# Side-chain swaps in a minibinder for the ascorbate-specific PTS system EIIA component

Target, from Anaerolineaceae: MRVSYETIGNYMFKKENILTKVKAGNWTEAIRIAGGLLESSGSITSKYTDAMIDAVKEMGPYMVILPHFALAHAAPSKEVLKDDFALITLEEPVLFGVPNDPVYIILALCAKDGKSHMDSLAKIAKVLMEENTIQEMIDAKTPQEILDITEKHLL

Starting binder: MLTREERRKKARERLVKTLGVKLESFTPKELKKLKKKGKKPLNFLVKNLDDEQLEEIEEIEITFKKNGKIKNIKFHLKN

Here is the predicted structure of the unmutated complex.
Amino acid sequence: MRVSYETIGNYMFKKENILTKVKAGNWTEAIRIAGGLLESSGSITSKYTDAMIDAVKEMGPYMVILPHFALAHAAPSKEVLKDDFALITLEEPVLFGVPNDPVYIILALCAKDGKSHMDSLAKIAKVLMEENTIQEMIDAKTPQEILDITEKHLL
Amino acid sequence: MLTREERRKKARERLVKTLGVKLESFTPKELKKLKKKGKKPLNFLVKNLDDEQLEEIEEIEITFKKNGKIKNIKFHLKN
């Protein structure tokens, strides 16, 4: 039996890994909140959250990859315990100091190895490159609405 | 030594030339539109894959459903 992995791709996010309309005073705080979800899920250590913040400081605009949307990830390391995603949306946007500002959405990604990393990026591309997905996520009021949006595009 | 941005630009140019769009009963007009649409996810992937992954990839194939949504993204690796 061949299992459809687009349907199983609703495991892209667990509801507990999503927070909507979060308050954060700056981009560092926003990434700590998103990283905190991955830490609470047992997917990363706090050192990996620090690494994601350091990556933004070193690489600058690479993290804000679409208007209003930042992807937080760092190089593979022992601080990643399992593959996971976390997503937050912000009540008030934050500035990264780049042309795609202001940012309302932070997606945090961790992957144990290169194959998992590539697969995770492909899932993100599939969901987020569809028309209006970013705006739908900005407008979402609950984690369930985020899940519904992502499930719609993974199927 | 090339900068990160220069490496990404070079990788994007290479992968655009080999970007495969898997066809399921699409007209030539639809195919042209879908190839344009495939550039956005390609650019996203090139920006977020690391150098070792980009070097390993021979081709990125994007398959579209008839409704124009992405069905699948497949990486073809070098031998």

All structures and binding outcomes described here were computed rather than measured.

## Helices 2 and 3

Engineered into the starting binder, L45Y greatly loosened predicted binding. The leucine, in helix 2, had packed against the target's L121, and the variant had no reliable pose. A bulky tyrosine with a polar tip may not have fitted there. The starting design remained the parent, meaning the best design so far.

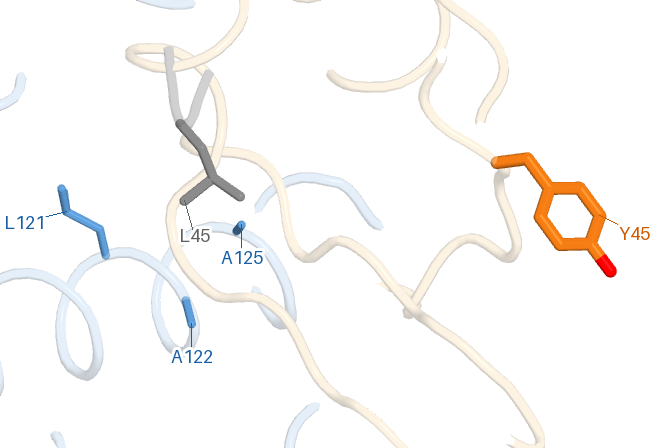
L45Y overlaid on the parent's pose near target L121, A122 and A125, with the old side chain gray, the new one orange and target residues blue. The close-ups each come from a single predicted structure, whose polar contacts are dashed; the text counts only contacts that most of the models share.

N48M, also in helix 2, was predicted to be about indistinguishable from the parent and was not kept. Asparagine had hydrogen-bonded to target H73 and touched L121. Methionine gave up that bond but reached the target's L71, I124 and A125 as well, while neighboring contacts shuffled. The gains and losses seemingly canceled.

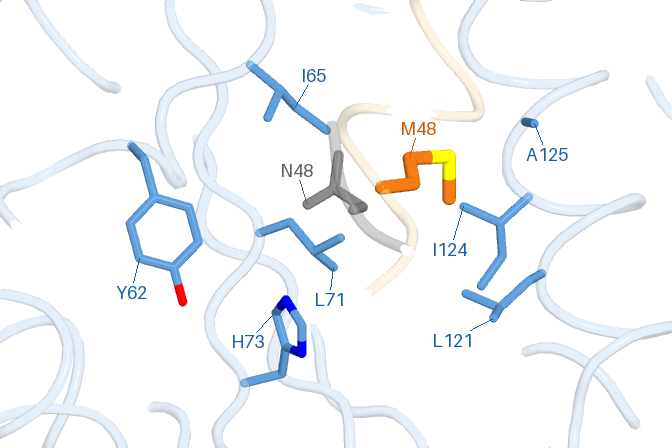
N48M among target L71, H73, L121, I124 and A125.

Carrying Q53E in helix 3, the modelled complex appeared more stable, and this variant became the parent. Glutamine had hydrogen-bonded to target H117 and the backbone of G114. Glutamate kept the H117 bond and packed along G114, H117 and M118. A carboxylate may be the better partner for that histidine, at no cost in reach.

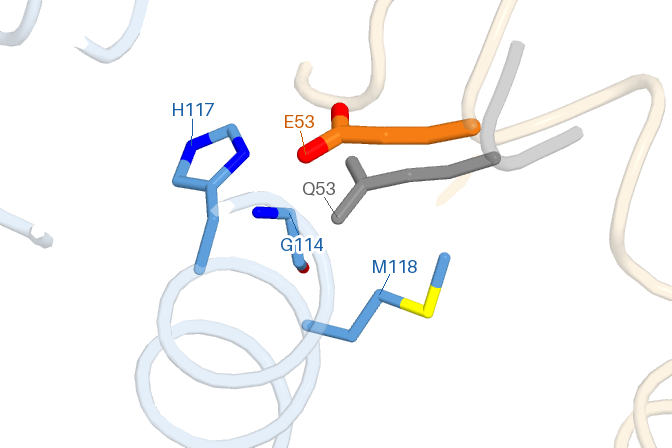
Q53E beside target G114, H117 and M118.

When L45N was introduced, the predicted verdict was severe impairment, and the swap was dropped. With asparagine replacing the leucine that rested on target L121, no dependable pose emerged. Together with the tyrosine result, this suggested that the position needed a nonpolar side chain of moderate size.

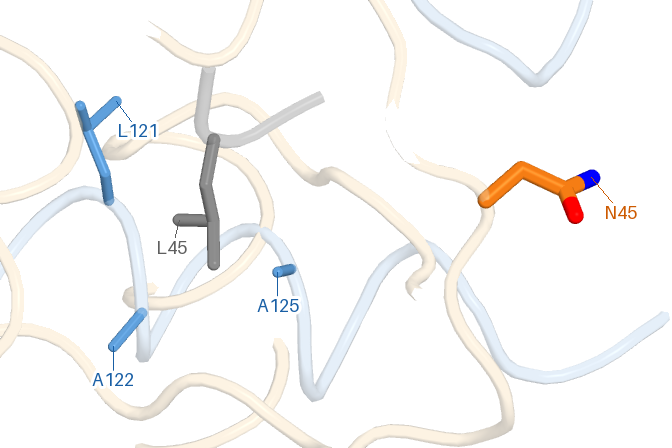
L45N overlaid on the parent's pose near target L121, A122 and A125.

With L49K and E53D made together, the binder was expected to bind far worse, and the parent stood. Its loop residue L49 had covered target M118 and L121, while E53 bonded to H117. The variant could not be placed with confidence. A charge on that greasy patch, a shorter reach toward the histidine, or both could have been responsible.

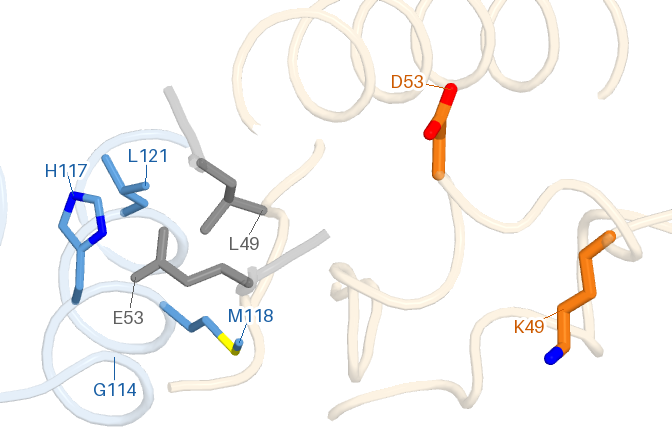
L49K and E53D overlaid on the parent's pose near target G114, H117, M118 and L121.

## A loop at the target's C-terminus

Built into a binder loop, K65R left predicted binding about the same and was not retained. Lysine and arginine each hydrogen-bonded to the backbone of target L155, so either long, basic side chain apparently served.

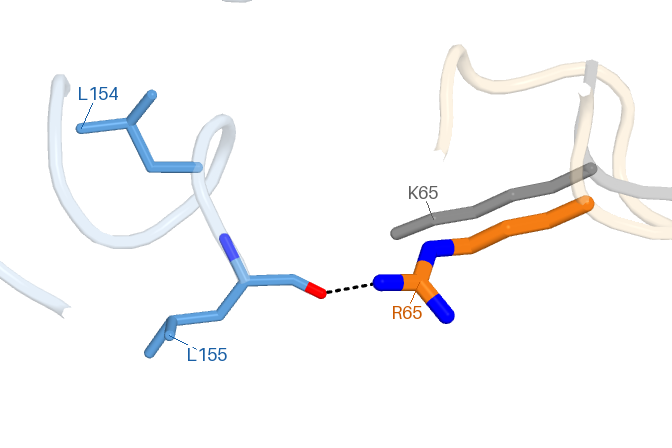
K65R near target L154 and L155.

## The middle of helix 2

The pair K47E and N48F was predicted to bind more tightly and became the parent. The binder's K47 had leaned on target Y62, whereas glutamate found no steady partner. Phenylalanine at 48 lost the H73 hydrogen bond and packed against target I65, L121, I124 and A125. The pose shifted too, rearranging the contacts of binder F44. Burying the ring plausibly helped, but neither swap was tested alone.

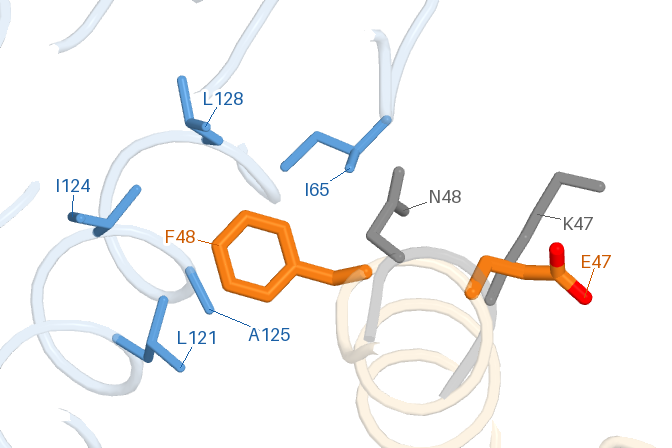
K47E and N48F near target I65, L121, I124 and A125, with the old binder laid onto the new pose.

Carrying F48K and E53L, the complex appeared much less stable in the prediction, and both were discarded. No trustworthy pose remained. Lysine brought a charge where phenylalanine had met hydrophobic side chains, and leucine could not hydrogen-bond to target H117. Either might have done the damage.

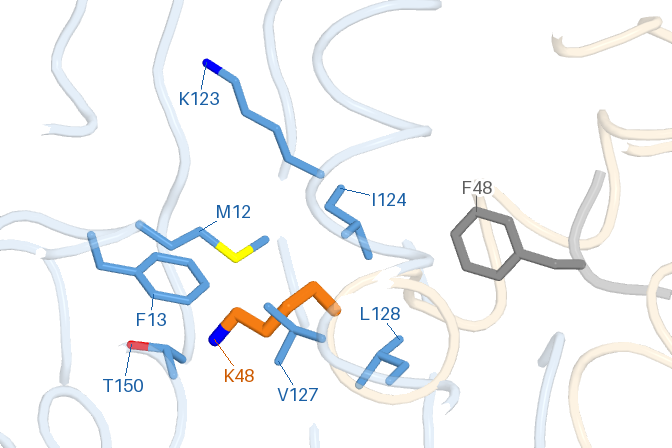
F48K overlaid on the parent's pose near target K123, I124, V127 and L128.

## Around the target's K126 and M129

When I70W was introduced, the computed result was a large impairment, leaving the parent in place. The isoleucine, in a binder loop, had packed against target K126. The variant had no convincing pose, perhaps because the broad indole ring crowded this edge.

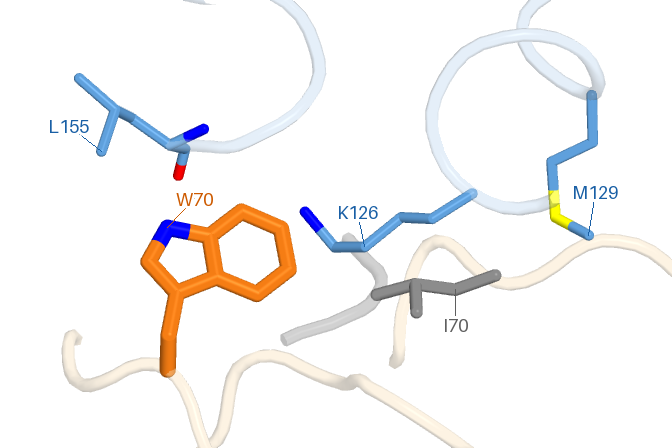
I70W overlaid on the parent's pose near target K126, M129 and L155.

With P41V in helix 2, the binder was expected to bind better, and the swap was carried forward. Both proline and valine packed on target M129, but the pose moved. Binder K37 gained a salt bridge to target E130, and binder F44 traded target L66 and L128 for I65 and L71. Removing proline's backbone constraint may have let the helix seat differently.

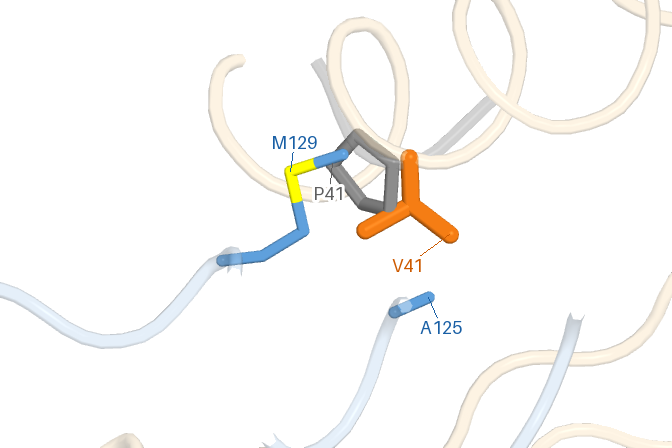
P41V beside target A125 and M129, with the old binder laid onto the new pose.

## Around the target's L121 and M118

Engineered in together, S25G and F48M tightened predicted binding and gave a new parent. Loop position 25 had no steady target contact before or after. In the shifted pose, F48 had lain against target Y62, M63, I65, L71 and L121, and methionine kept all but I65. Its flexibility might have suited this site, but the contacts showed no clear gain, and the glycine could have contributed.

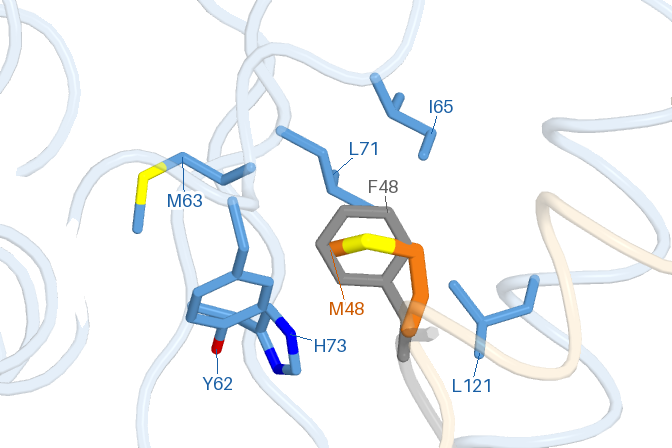
F48M among target Y62, M63, I65, L71, H73 and L121.

F75K, in strand 3, came out as probably looser than the parent and was set aside. Lysine still touched target M118, as phenylalanine had, but the binder's E53, I57 and L77 all lost that contact, and only L45 gained it. The aromatic ring may have organized the cluster around this methionine.

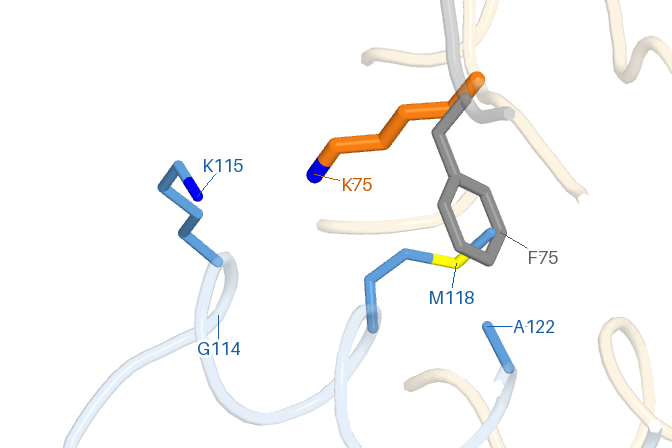
F75K near target G114, K115, M118 and A122.

Carrying K37A and E53M, the modelled complex appeared less stable, so neither was kept. Alanine in helix 2 removed the salt bridge to target E130. Methionine at 53 still packed on target G114 and M118 but lost the H117 hydrogen bond, although the backbone of binder M48 picked up a bond to that histidine. The cost could not be divided between the swaps.

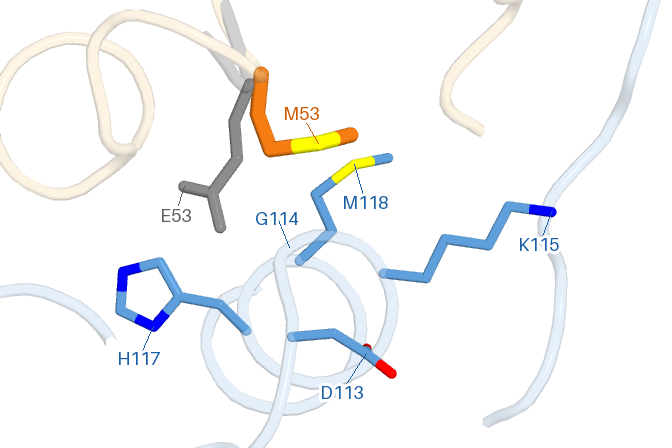
E53M near target G114, H117 and M118.

## The periphery

When K40N was introduced in helix 2, the predicted verdict was essentially no change, and the parent stayed. Both side chains only grazed target M129, so little was apparently at stake.

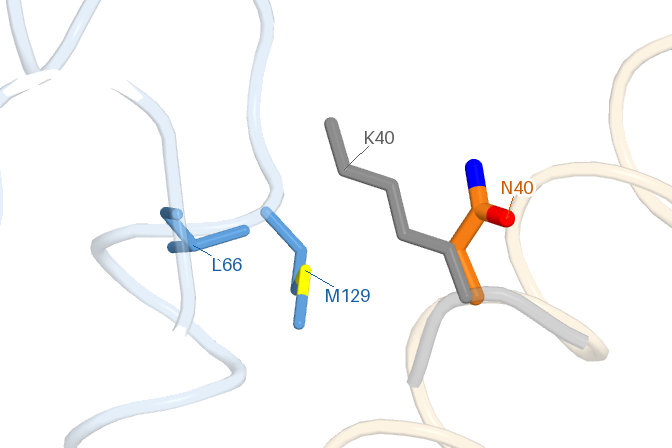
K40N near target L66 and M129.

With K69R, the binder was expected to bind about equally well, and the swap was not adopted. Both residues at this loop position packed against target E130. Arginine added a hydrogen bond to the backbone of target K152, but such a bond at the rim may have gained little over one to water.

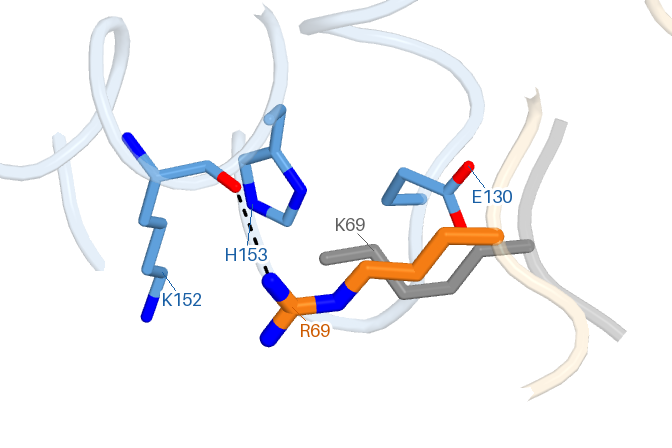
K69R near target E130, K152 and H153.

Placed in helix 1, R4K loosened predicted binding and was rejected. Arginine had packed against target Y62, whereas lysine merely brushed M59, and binder M48 lost its contact with target M63. Since the charge was unchanged, arginine's flat guanidinium group probably suited the tyrosine ring better.

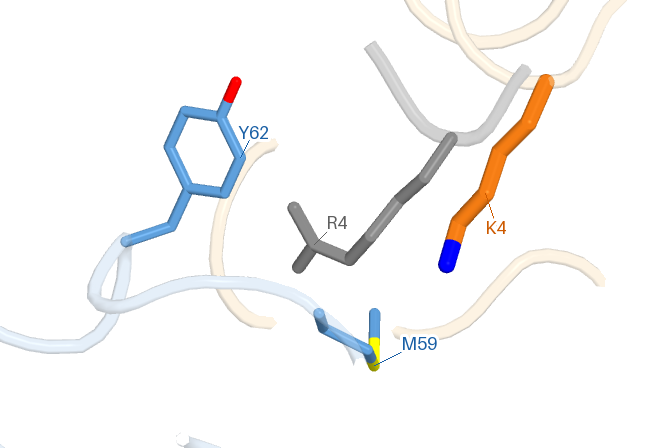
R4K beside target M59 and Y62.

L23A was predicted to be tighter than the parent and replaced it. Neither leucine nor alanine at this loop position made steady contact with the target, so the contacts did not explain the gain.

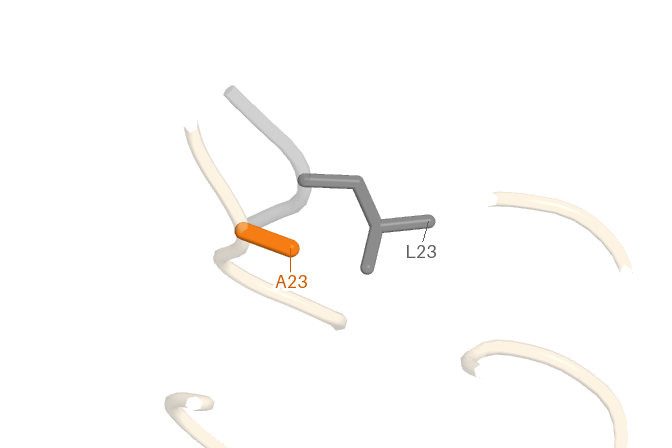
L23A, with no target residue close enough to be drawn.

## The hydrophobic face of helix 2

Carrying F44S and M48Q, the computed complex appeared far less stable, and the parent was retained. Binder F44 had spanned target I65, L71, L121, I124, A125 and M129, while serine only skimmed I65 and M129. Glutamine at 48 kept some packing and hydrogen-bonded to target H73 and the backbone of Y62. Those bonds apparently could not repay the lost hydrophobic burial, though the swaps were not separated.

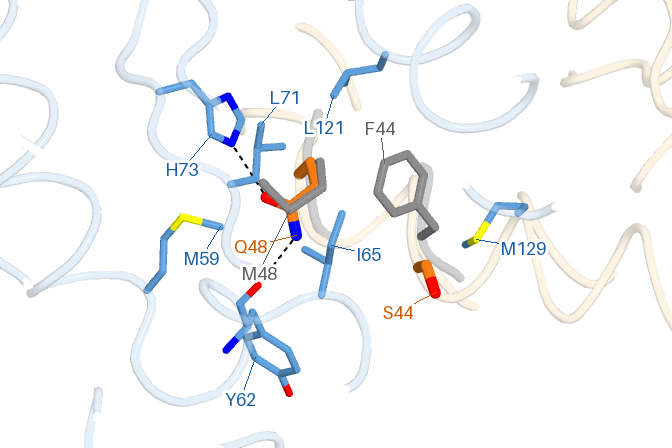
F44S and M48Q near target Y62, I65, L71, H73, L121 and M129.

## What the target wants

The best design was the L23A variant, which differed from the start by L23A, S25G, P41V, K47E, N48M and Q53E. It was predicted to bind far better than the starting binder, with a confidently modelled interface.

Final binder: MLTREERRKKARERLVKTLGVKAEGFTPKELKKLKKKGKKVLNFLVEMLDDEELEEIEEIEITFKKNGKIKNIKFHLKN

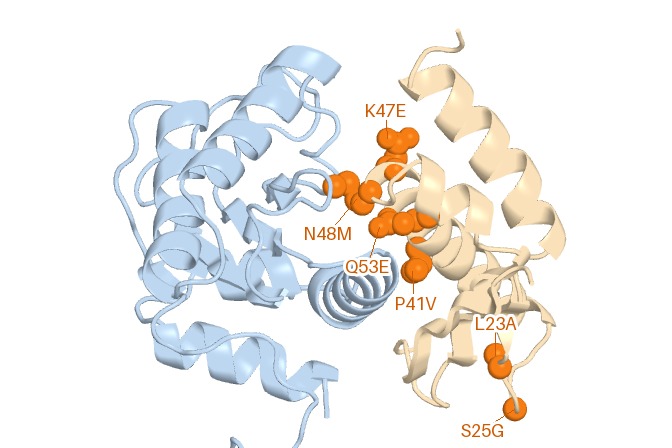
The whole final complex, with the target pale blue, the binder pale orange and side chains that differ from the start as orange spheres.

The predictions favored a nonpolar face on the binder's helix 2 and the following loop, covering the target's I65, L71, L121 and M129. This meant valine at 41, phenylalanine at 44, leucine at 45 and 49, and methionine or phenylalanine at 48. The binder's F75, with I57 and L77, extended that cover over target M118.

Around this core, they favored glutamate at 53 for target H117, arginine at 4 for target Y62 and isoleucine at 70 beside target K126. The salt bridge from binder K37 to target E130 accompanied a gain but was never tested alone. Binder positions 40, 65 and 69 tolerated the polar swaps tried.

The predictions argued against tyrosine or asparagine at 45, tryptophan at 70 and lysine at 4 or 75. Paired swaps that put charge into the hydrophobic face or removed F44 also fared badly, and extra hydrogen bonds did not by themselves ensure better predicted binding.